# A nanobody against the helices and loops of a VapC toxin

A surface that mixes charged side chains, hydrophobic groups and exposed backbone poses an awkward problem: a binder must cover the nonpolar parts while giving partners to the polar groups that lose their water. This site, on a VapC family toxin from a type II toxin-antitoxin system of Actinomycetes, was such a surface.

Target sequence: MLVDTHILLWIAEDDPRLGERARELIGSRHPVYYSSMSVLELVIKKMRGRLRVANDICSHLDGEGLRQLPLVGEHSESIAEFPELIGHDPFDTVLLAQAKVKRLEFLTADRRLLALDYDWILDATK

Starting nanobody: QVQLVESGGGLVQPGRSLRLSCAASGYINIAFRRAWYRQAPGKQRELVASITGSGSTNYADSVKGRFTISRDNGKNTVYLQMNSLKPEDTAVYYCNVLGGLYWGQGTQVTVSS

Predicted structure:
């Protein structure tokens, strides 16, 4: 299972928007991945003052028992499989493409991604 | 849904020992970090001990050498052995999985003469 960037924040903050079914899925899946693109997104938001996150994001997530899913060029090329997402947030689009290429369940609260209605795109608010 | 249930708290005299247990009501991924936190009245919740999926441990300075965290993945249970208890150890103790994913409801530990 790959988790979206916001889901990493919701776990860390014990955010009530993270649904009970989503918590059960995260708790029971092995491995649970975070993308290296999520790390980039978090660092950019921190640099812009829009988010307070600790230094050493990768070491923290690895220590929690999450596994990093590195971005490789194949994942970036595979966004072309989703032409309906032209103009959508590139971070979310790349994460979706990574999940497809790696044949992972994808946990997200992004309504546009959920509207694609694939059975491997799971709603984090449920 | 999975719930964490702490047990083994109570009232003890200084210098005595307690063993806390945290059982999960269902399966939890064994790769996830498990932790014990405590909160004394009027204080913020603080990390006491943690153990990674690989077995690496970390302790608050105030409990090093006195407390030992362990886990039994077959029973999906985490333990805190608390030796040489001090009045300063008086708190509600909470078990935790993966940051904010799961919290137990807590067990009271009171160390008093």
């Amino acid at each position: 299972m790959l988790v979206d960037t916001h889901i990493l924040l919701w776990i860390a903050e014990d955010d009530p928007r993270l649904g009970e079914r989503a918590r059960e899925l995260i708790g029971s899946r092995h491995p649970v991945y975070y993308s290296s693109m999520s790390v980039l997104e978090l660092v950019i938001k921190k640099m812009r003052g829009r988010l307070r996150v600790a230094n050493d994001i990768c070491s923290h997530l690895d220590g929690e028992g999450l596994r990093q899913l590195p971005l490789v060029g194949e994942h970036s090329e595979s966004i072309a499989e989703f032409p309906e997402l032209i103009g959508h947030d590139p971070f979310d689009t790349v994460l979706l493409a990574q999940a497809k290429v790696k044949r992972l369940e994808f946990l997200t609260a992004d309504r546009r991604l959920l509207a694609l209605d694939y059975d491997w795109i799971l709603d984090a608010t449920k | 849904q999975v719930q964490l249930v702490e047990s083994g708290g109570g009232l003890v005299q200084p210098g005595r020992s307690l063993r806390l247990s945290c059982a999960a009501s269902g399966y939890i991924n064994i790769a996830f970090r498990r932790a014990w936190y405590r909160q004394a009245p009027g204080k913020q919740r603080e990390l006491v001990a943690s153990i990674t999926g690989s077995g690496s441990t970390n302790y608050a300075d105030s409990v090093k050498g006195r407390f030992t965290i362990s886990r039994d993945n077959g029973k999906n249970t985490v333990y805190l052995q608390m030796n040489s208890l001090k009045p300063e150890d008086t708190a509600v103790y909470y078990c935790n999985v993966l940051g904010g994913l799961y919290w137990g409801q807590g067990t009271q530990v009171t160390v008093s003469s």

Every structure and outcome below was predicted, and nothing was measured. Residues are numbered sequentially along each chain, without an antibody numbering scheme.

The nanobody began with two loops at the interface. CDR1 lay against target residues I26 to H30, V32 and G63 to G65, while CDR3 met target I11, R23, I26 and E64. Each step applied mutations to the best design so far.

## The charged contact at target E64

Step 1, R to H at position 33, left the nanobody less likely to bind, by the model, and was dropped. Binder R33 had formed a salt bridge with target E64 and a hydrogen bond to the backbone of G63. Histidine, shorter and mostly neutral, kept the backbone pairing with E64 but lost both of those interactions. New contacts from binder Q1 and L98 evidently did not compensate.

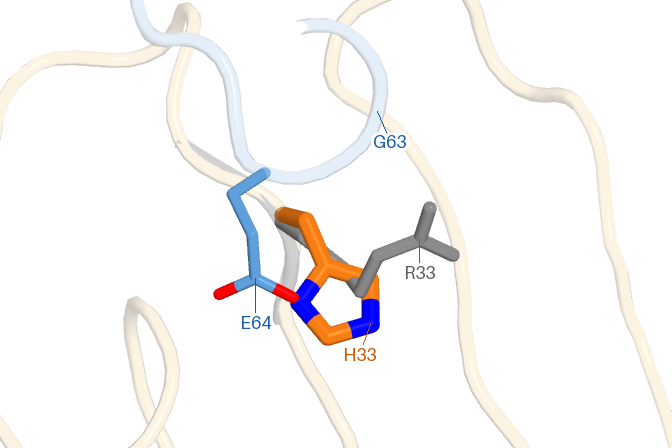
R to H at position 33 beside target G63 and E64, with the old side chain in gray, the new one in orange and target residues in blue. These views use one predicted model apiece and draw its polar contacts as dashes; the discussion ignores those that don't recur across predictions.

## Backbone partners for CDR1 and CDR3

Step 2 combined Y to S at position 27, I to P at position 30 and G to N at position 100. The model judged this variant more likely to bind, and it became the best design so far. Binder G100 had bonded through its backbone to target I11 and R23. N100 kept the R23 bond, hydrogen-bonded to the backbones of I11 and A12, and rested against D14. Binder S27 largely gave up the tyrosine's contact with target S28, position 30 made no lasting contact, and binder L98 lost target I11. The asparagine was a plausible source of the gain, though this step did not isolate it.

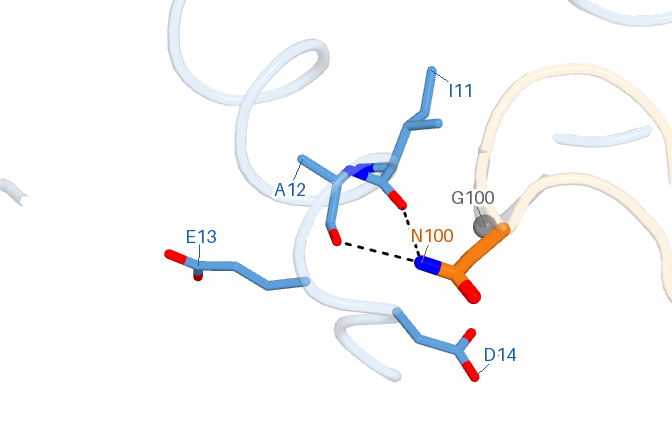
G to N at position 100, with target I11, A12, E13 and D14.

In step 3, N to Y at position 29 lowered the predicted likelihood of binding. Binder N29 had hydrogen-bonded to target H30 and the backbone of target R29. Tyrosine kept the backbone pairing with target G27 and lay against H30 and P31, but this contact was apparently a poor exchange for the amide's directional bonds.

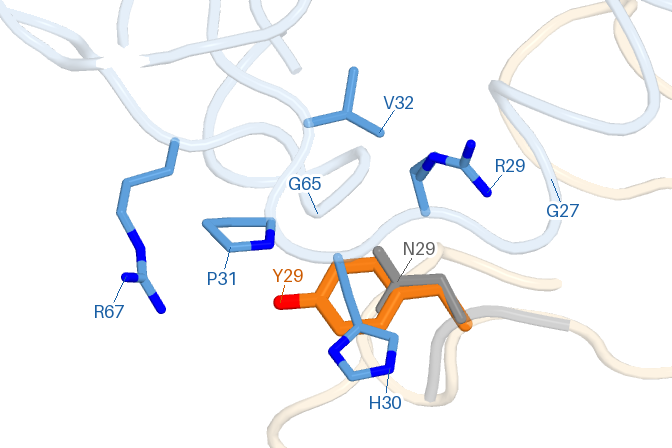
N to Y at position 29, among target G27, R29, H30 and P31.

Step 4 paired G to R at position 99 with L to D at position 101, and binding became far less likely, by the model. Binder G99 had made a backbone bond to target E64, and L101 had covered target R23 and I26. The variant could not be placed reliably, so its contacts were unknown. The cost of burying either new charge may have been responsible.

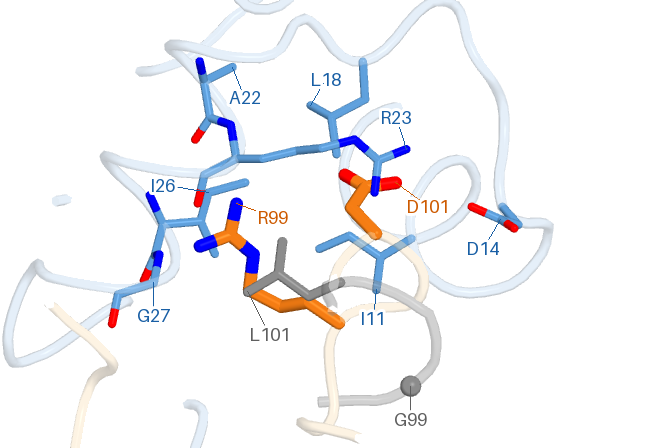
G to R at position 99 and L to D at position 101, overlaid on the earlier design's pose near target I11, D14, R23 and I26.

With N to S at position 100, step 5 gave a design that was less likely to bind in the model. Serine still reached target D14 and the backbone of I11, but the bonds to A12 and R23 disappeared. Although binder Q1 gained a bond to target E20, the result suggested that the longer amide fitted this stretch better.

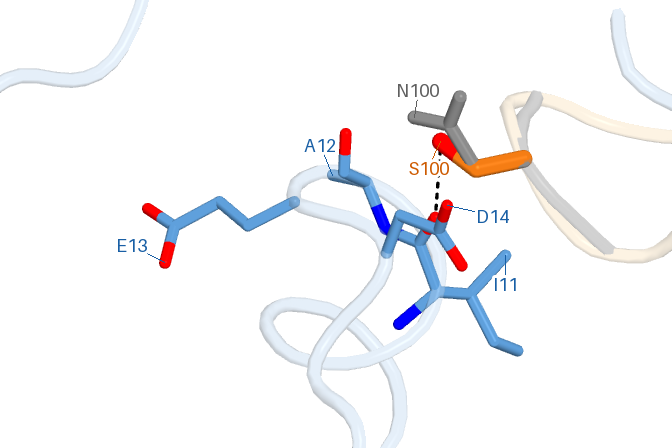
N to S at position 100, alongside target I11 to D14.

Step 6 brought S to M at position 27, N to W at position 100 and Y to W at position 102, which the model rated far less likely to bind. Binder W100 leaned on target A12 and D14 without the asparagine's hydrogen bonds. W102 touched target R23 and G27 but lost the tyrosine's bond to the R23 backbone. M27, like the serine, only grazed the target, and binder L98 regained target I11. Trading polar bonds for bulk was the likely fault.

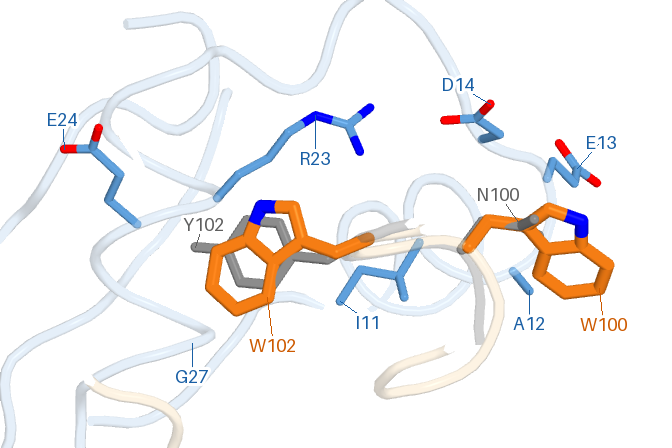
N to W at position 100 and Y to W at position 102, with target A12, D14, R23 and G27.

## Around target I26 and G27

L to Y at position 101, in step 7, made predicted binding far less likely. The leucine had sat against target R23 and I26, whereas the tyrosine variant had no dependable placement. A long, rigid ring was probably too large for that space.

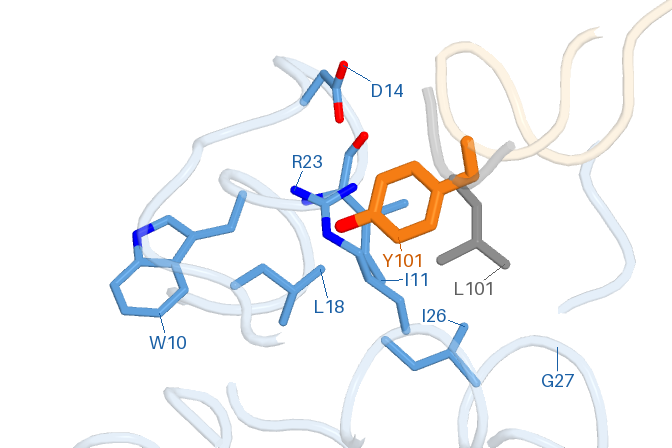
L to Y at position 101, near target I11, L18, R23 and I26.

Step 8 changed F to N at position 32, and by the model the nanobody was far less likely to bind. Binder F32 had spanned target I26, G27, V32 and G65. No trustworthy complex emerged with asparagine, whose small polar side chain presumably could not cover this largely nonpolar patch.

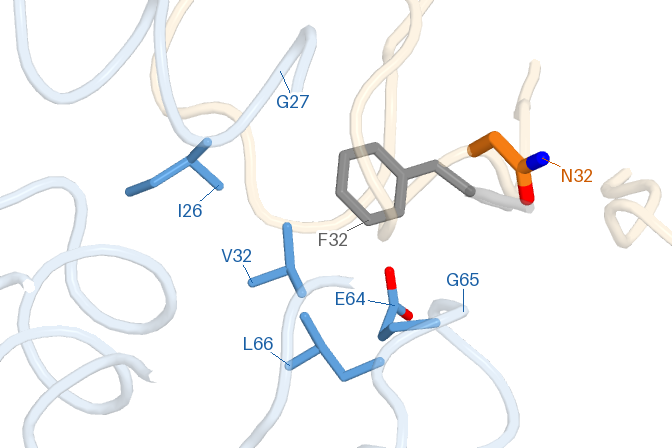
F to N at position 32, superimposed on the earlier design's pose beside target I26, G27, V32 and G65.

After N to K at position 29 and Y to S at position 102 in step 9, the computed likelihood of binding fell sharply. Binder N29 had bonded to target G27, R29 and H30, and Y102 to the backbone of target R23. Both loops may have lost an anchor, but the variant's geometry was too uncertain to tell. The step 2 design remained the best so far.

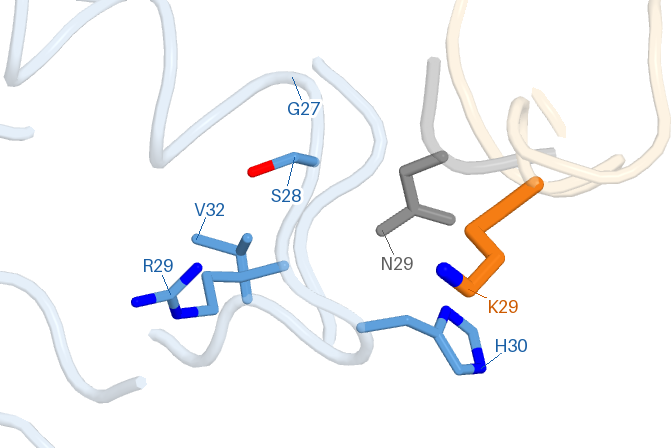
N to K at position 29, with target G27, S28, R29 and H30.

## Between target I11 and H60

Step 10, G to L at position 99, made the nanobody more likely to bind, by the model, and was carried forward. Glycine had offered only a backbone bond to target E64. Leucine gave that up and nestled among target I11, A12, H60 and E64, apparently filling space that glycine had left empty. Elsewhere, binder N29 gained contact with target R29, and binder F32 with target L66.

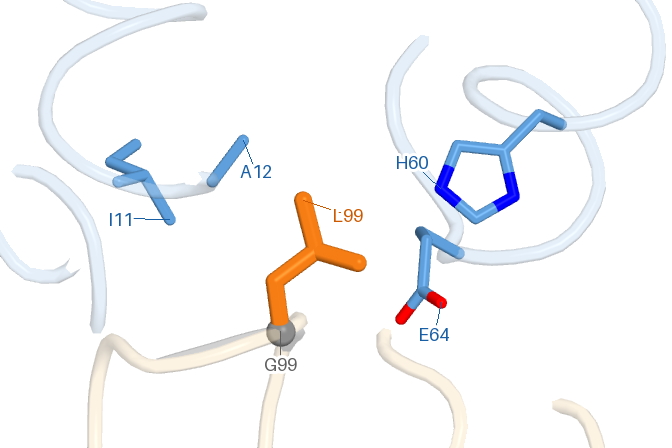
G to L at position 99, among target I11, A12, H60 and E64.

## CDR1 and the target loops

Step 11 introduced S to R at position 27 and P to L at position 30, and the model found binding less likely. Binder P30 had by now come to rest against target H30, a contact that leucine did not sustain, while R27 stayed as peripheral as the serine. The contacts newly gained by binder N29 and F32 also vanished. Proline restricts the backbone, so its removal may have loosened the loop.

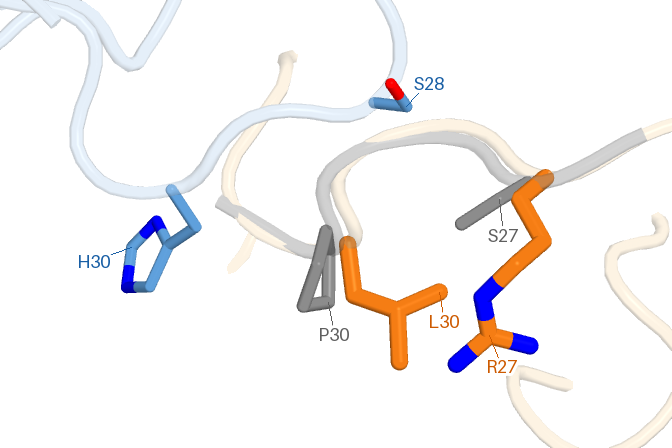
S to R at position 27 and P to L at position 30, beside target S28 and H30.

A to S at position 31 and F to Y at position 32, in step 12, raised the predicted likelihood of binding, and both were kept. Binder Y32 lost the phenylalanine's contact with target V32 but held I26, G27, G65 and L66, and added a hydrogen bond to the I26 backbone. Position 31 only brushed the target before and after. The new bond was the more visible explanation, although neither mutation was tested alone.

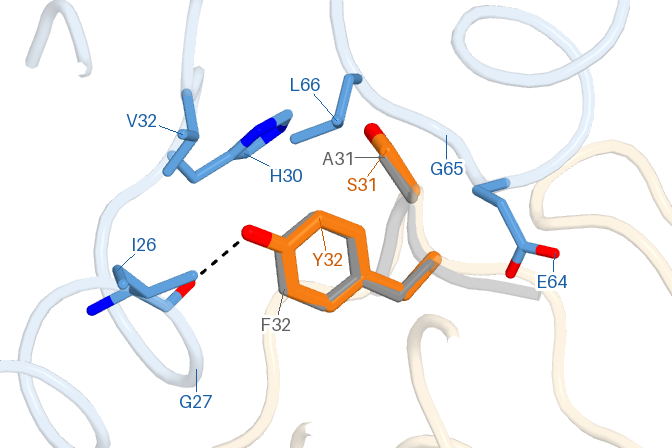
F to Y at position 32 and A to S at position 31, with target I26, G27, H30, G65 and L66.

## The face of target R23

Step 13 combined S to N at position 31, R to D at position 33 and L to Y at position 101, giving a variant far less likely to bind, by the model. Its arrangement on the target was unresolved. Aspartate put a negative charge where binder R33 had paired with target E64, and the tyrosine had already fared badly alone. Either could have accounted for the loss.

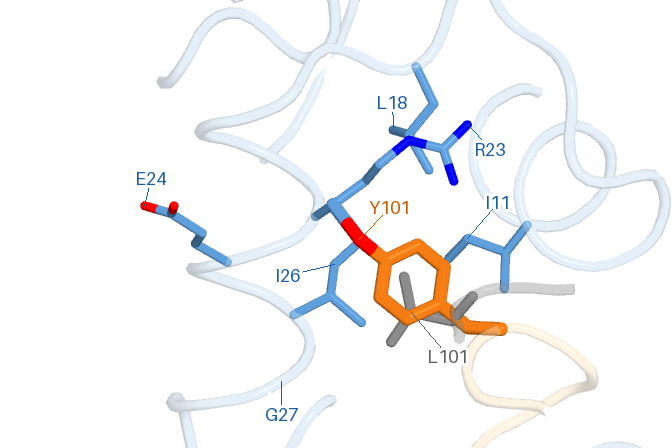
L to Y at position 101, beside target I11, R23, E24 and I26.

In step 14, L to V at position 101 made binding far less likely in the model. Valine touched target I11 and R23 but no longer reached I26. Its neighbours shifted too: binder L98 lost target E64, L99 lost H60 while gaining a backbone bond to E64, and N100 lost its backbone pairing with I11. Together with the tyrosine result, this implied that the position depended on shape as well as hydrophobicity.

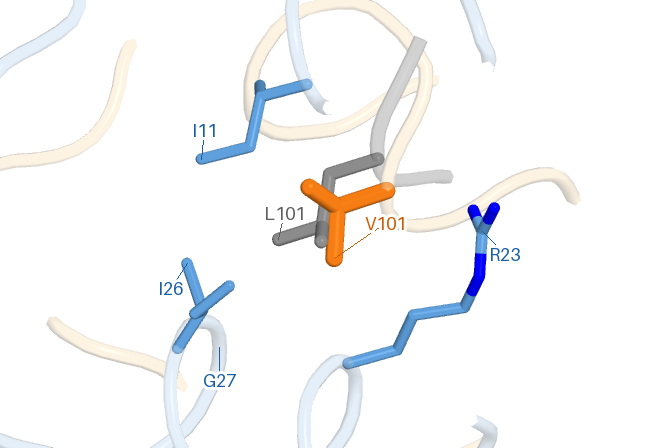
L to V at position 101, with target I11, R23, I26 and G27.

## Across both binding loops

Step 15 restored two starting residues, S to Y at position 27 and N to G at position 100, and predicted binding became less likely. Binder Y27 recovered its contact with target S28. G100 kept the backbone bonds to target I11 and R23 but lost A12 and D14, which seemed to matter more.

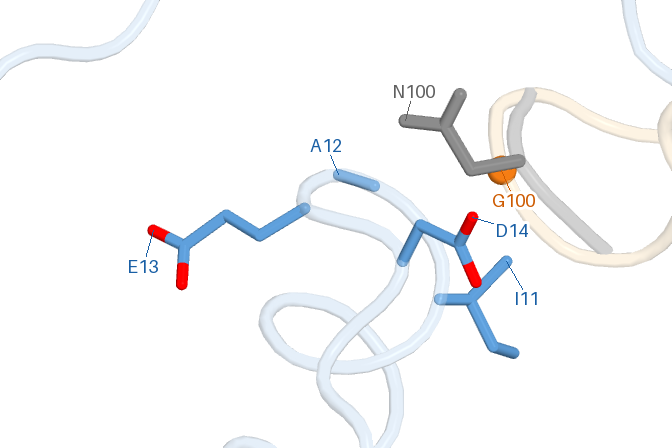
N to G at position 100, next to target I11 to D14.

For step 16, with S to V at position 27, Y to W at position 32 and L to R at position 101, the model considered binding far less likely. It settled on no reliable complex. Binder Y32 and L101 had both touched target I26, so a larger ring or a new charge there could have disrupted the fit.

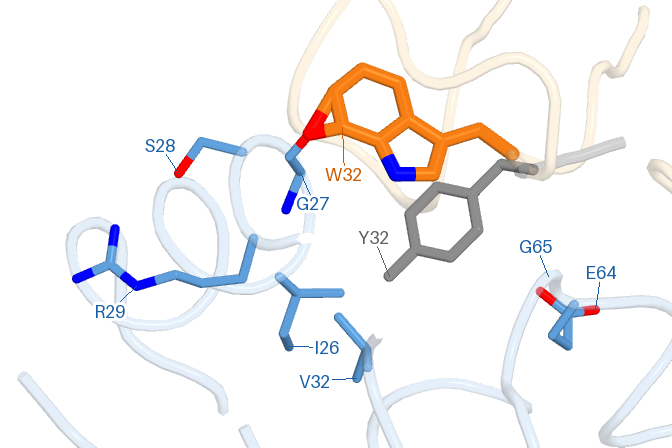
Y to W at position 32, near target I26, G27, V32 and G65.

Step 17 joined S to V at position 31 with N to G at position 100 and was less likely to bind, by the model. Binder V31 reached target H30, but G100 again lacked the A12 and D14 contacts. Binder P30, Y32 and L98 lost target H30, L66 and I11 respectively, while L101 picked up I11. The result fitted a preference for N100 without excluding a cost from valine.

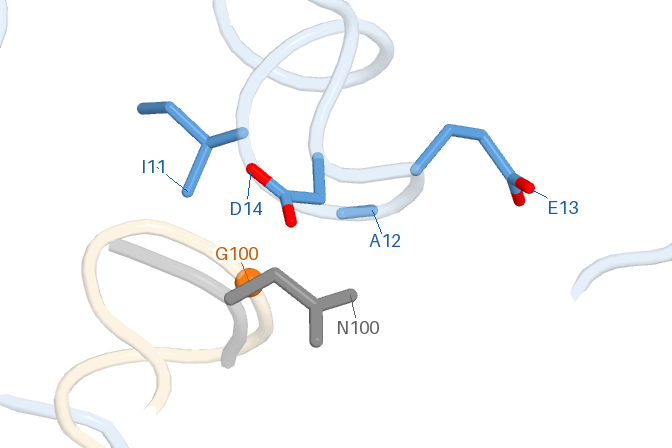
N to G at position 100, with target I11, A12, E13 and D14.

Y to H at position 102, in step 18, reduced the computed likelihood of binding. Tyrosine had bonded to the backbone of target R23 and touched G27. Histidine merely lay against R23, perhaps being too short to make the bond. Binder L99 also lost target H60, while L101 gained I11.

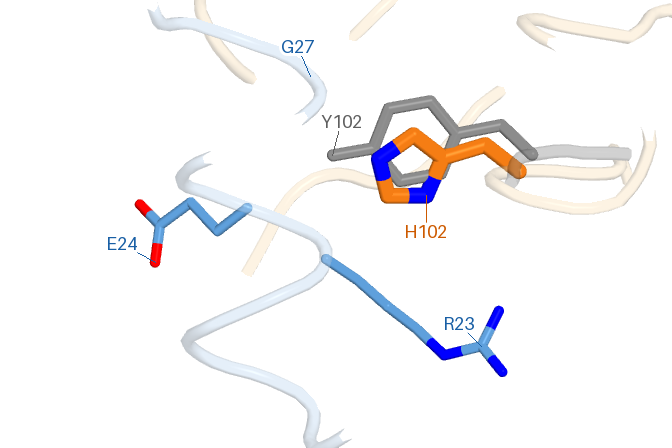
Y to H at position 102, beside target R23, E24 and G27.

## The whole interface

The step 12 design was the best overall. By the model, it was far more likely to bind than the starting nanobody, and its interface was predicted with confidence. It differed from the start in carrying S27, P30, S31, Y32, L99 and N100.

Final sequence: QVQLVESGGGLVQPGRSLRLSCAASGSINPSYRRAWYRQAPGKQRELVASITGSGSTNYADSVKGRFTISRDNGKNTVYLQMNSLKPEDTAVYYCNVLLNLYWGQGTQVTVSS

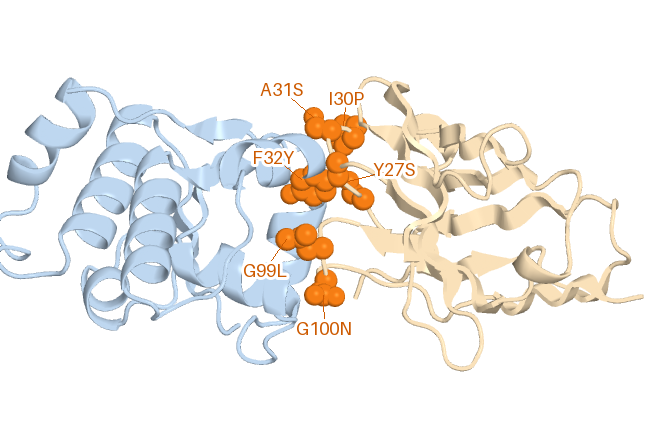
The final complex, with the target in pale blue, the binder in pale orange and side chains that differ from the start as orange spheres.

The predictions favored closely fitted hydrophobic side chains: leucine at binder position 101 against target R23 and I26, leucine at 99 between target I11 and H60, and phenylalanine or tyrosine at 32 over target I26 and G65, with tyrosine in the best design. Around these they favored polar groups able to reach the target's backbone, namely asparagine at binder positions 29 and 100 and tyrosine at 102, along with arginine at 33 to pair with target E64. Binder positions 27 and 31 contributed little direct contact, and proline at 30 may have steadied CDR1.

The predictions disfavored a larger or smaller side chain at 101, a small polar one at 32, loss of the salt bridge at 33, and bulk in place of hydrogen bonds. Charges at 99 or 101 also accompanied large predicted losses, although they were tested only alongside other mutations.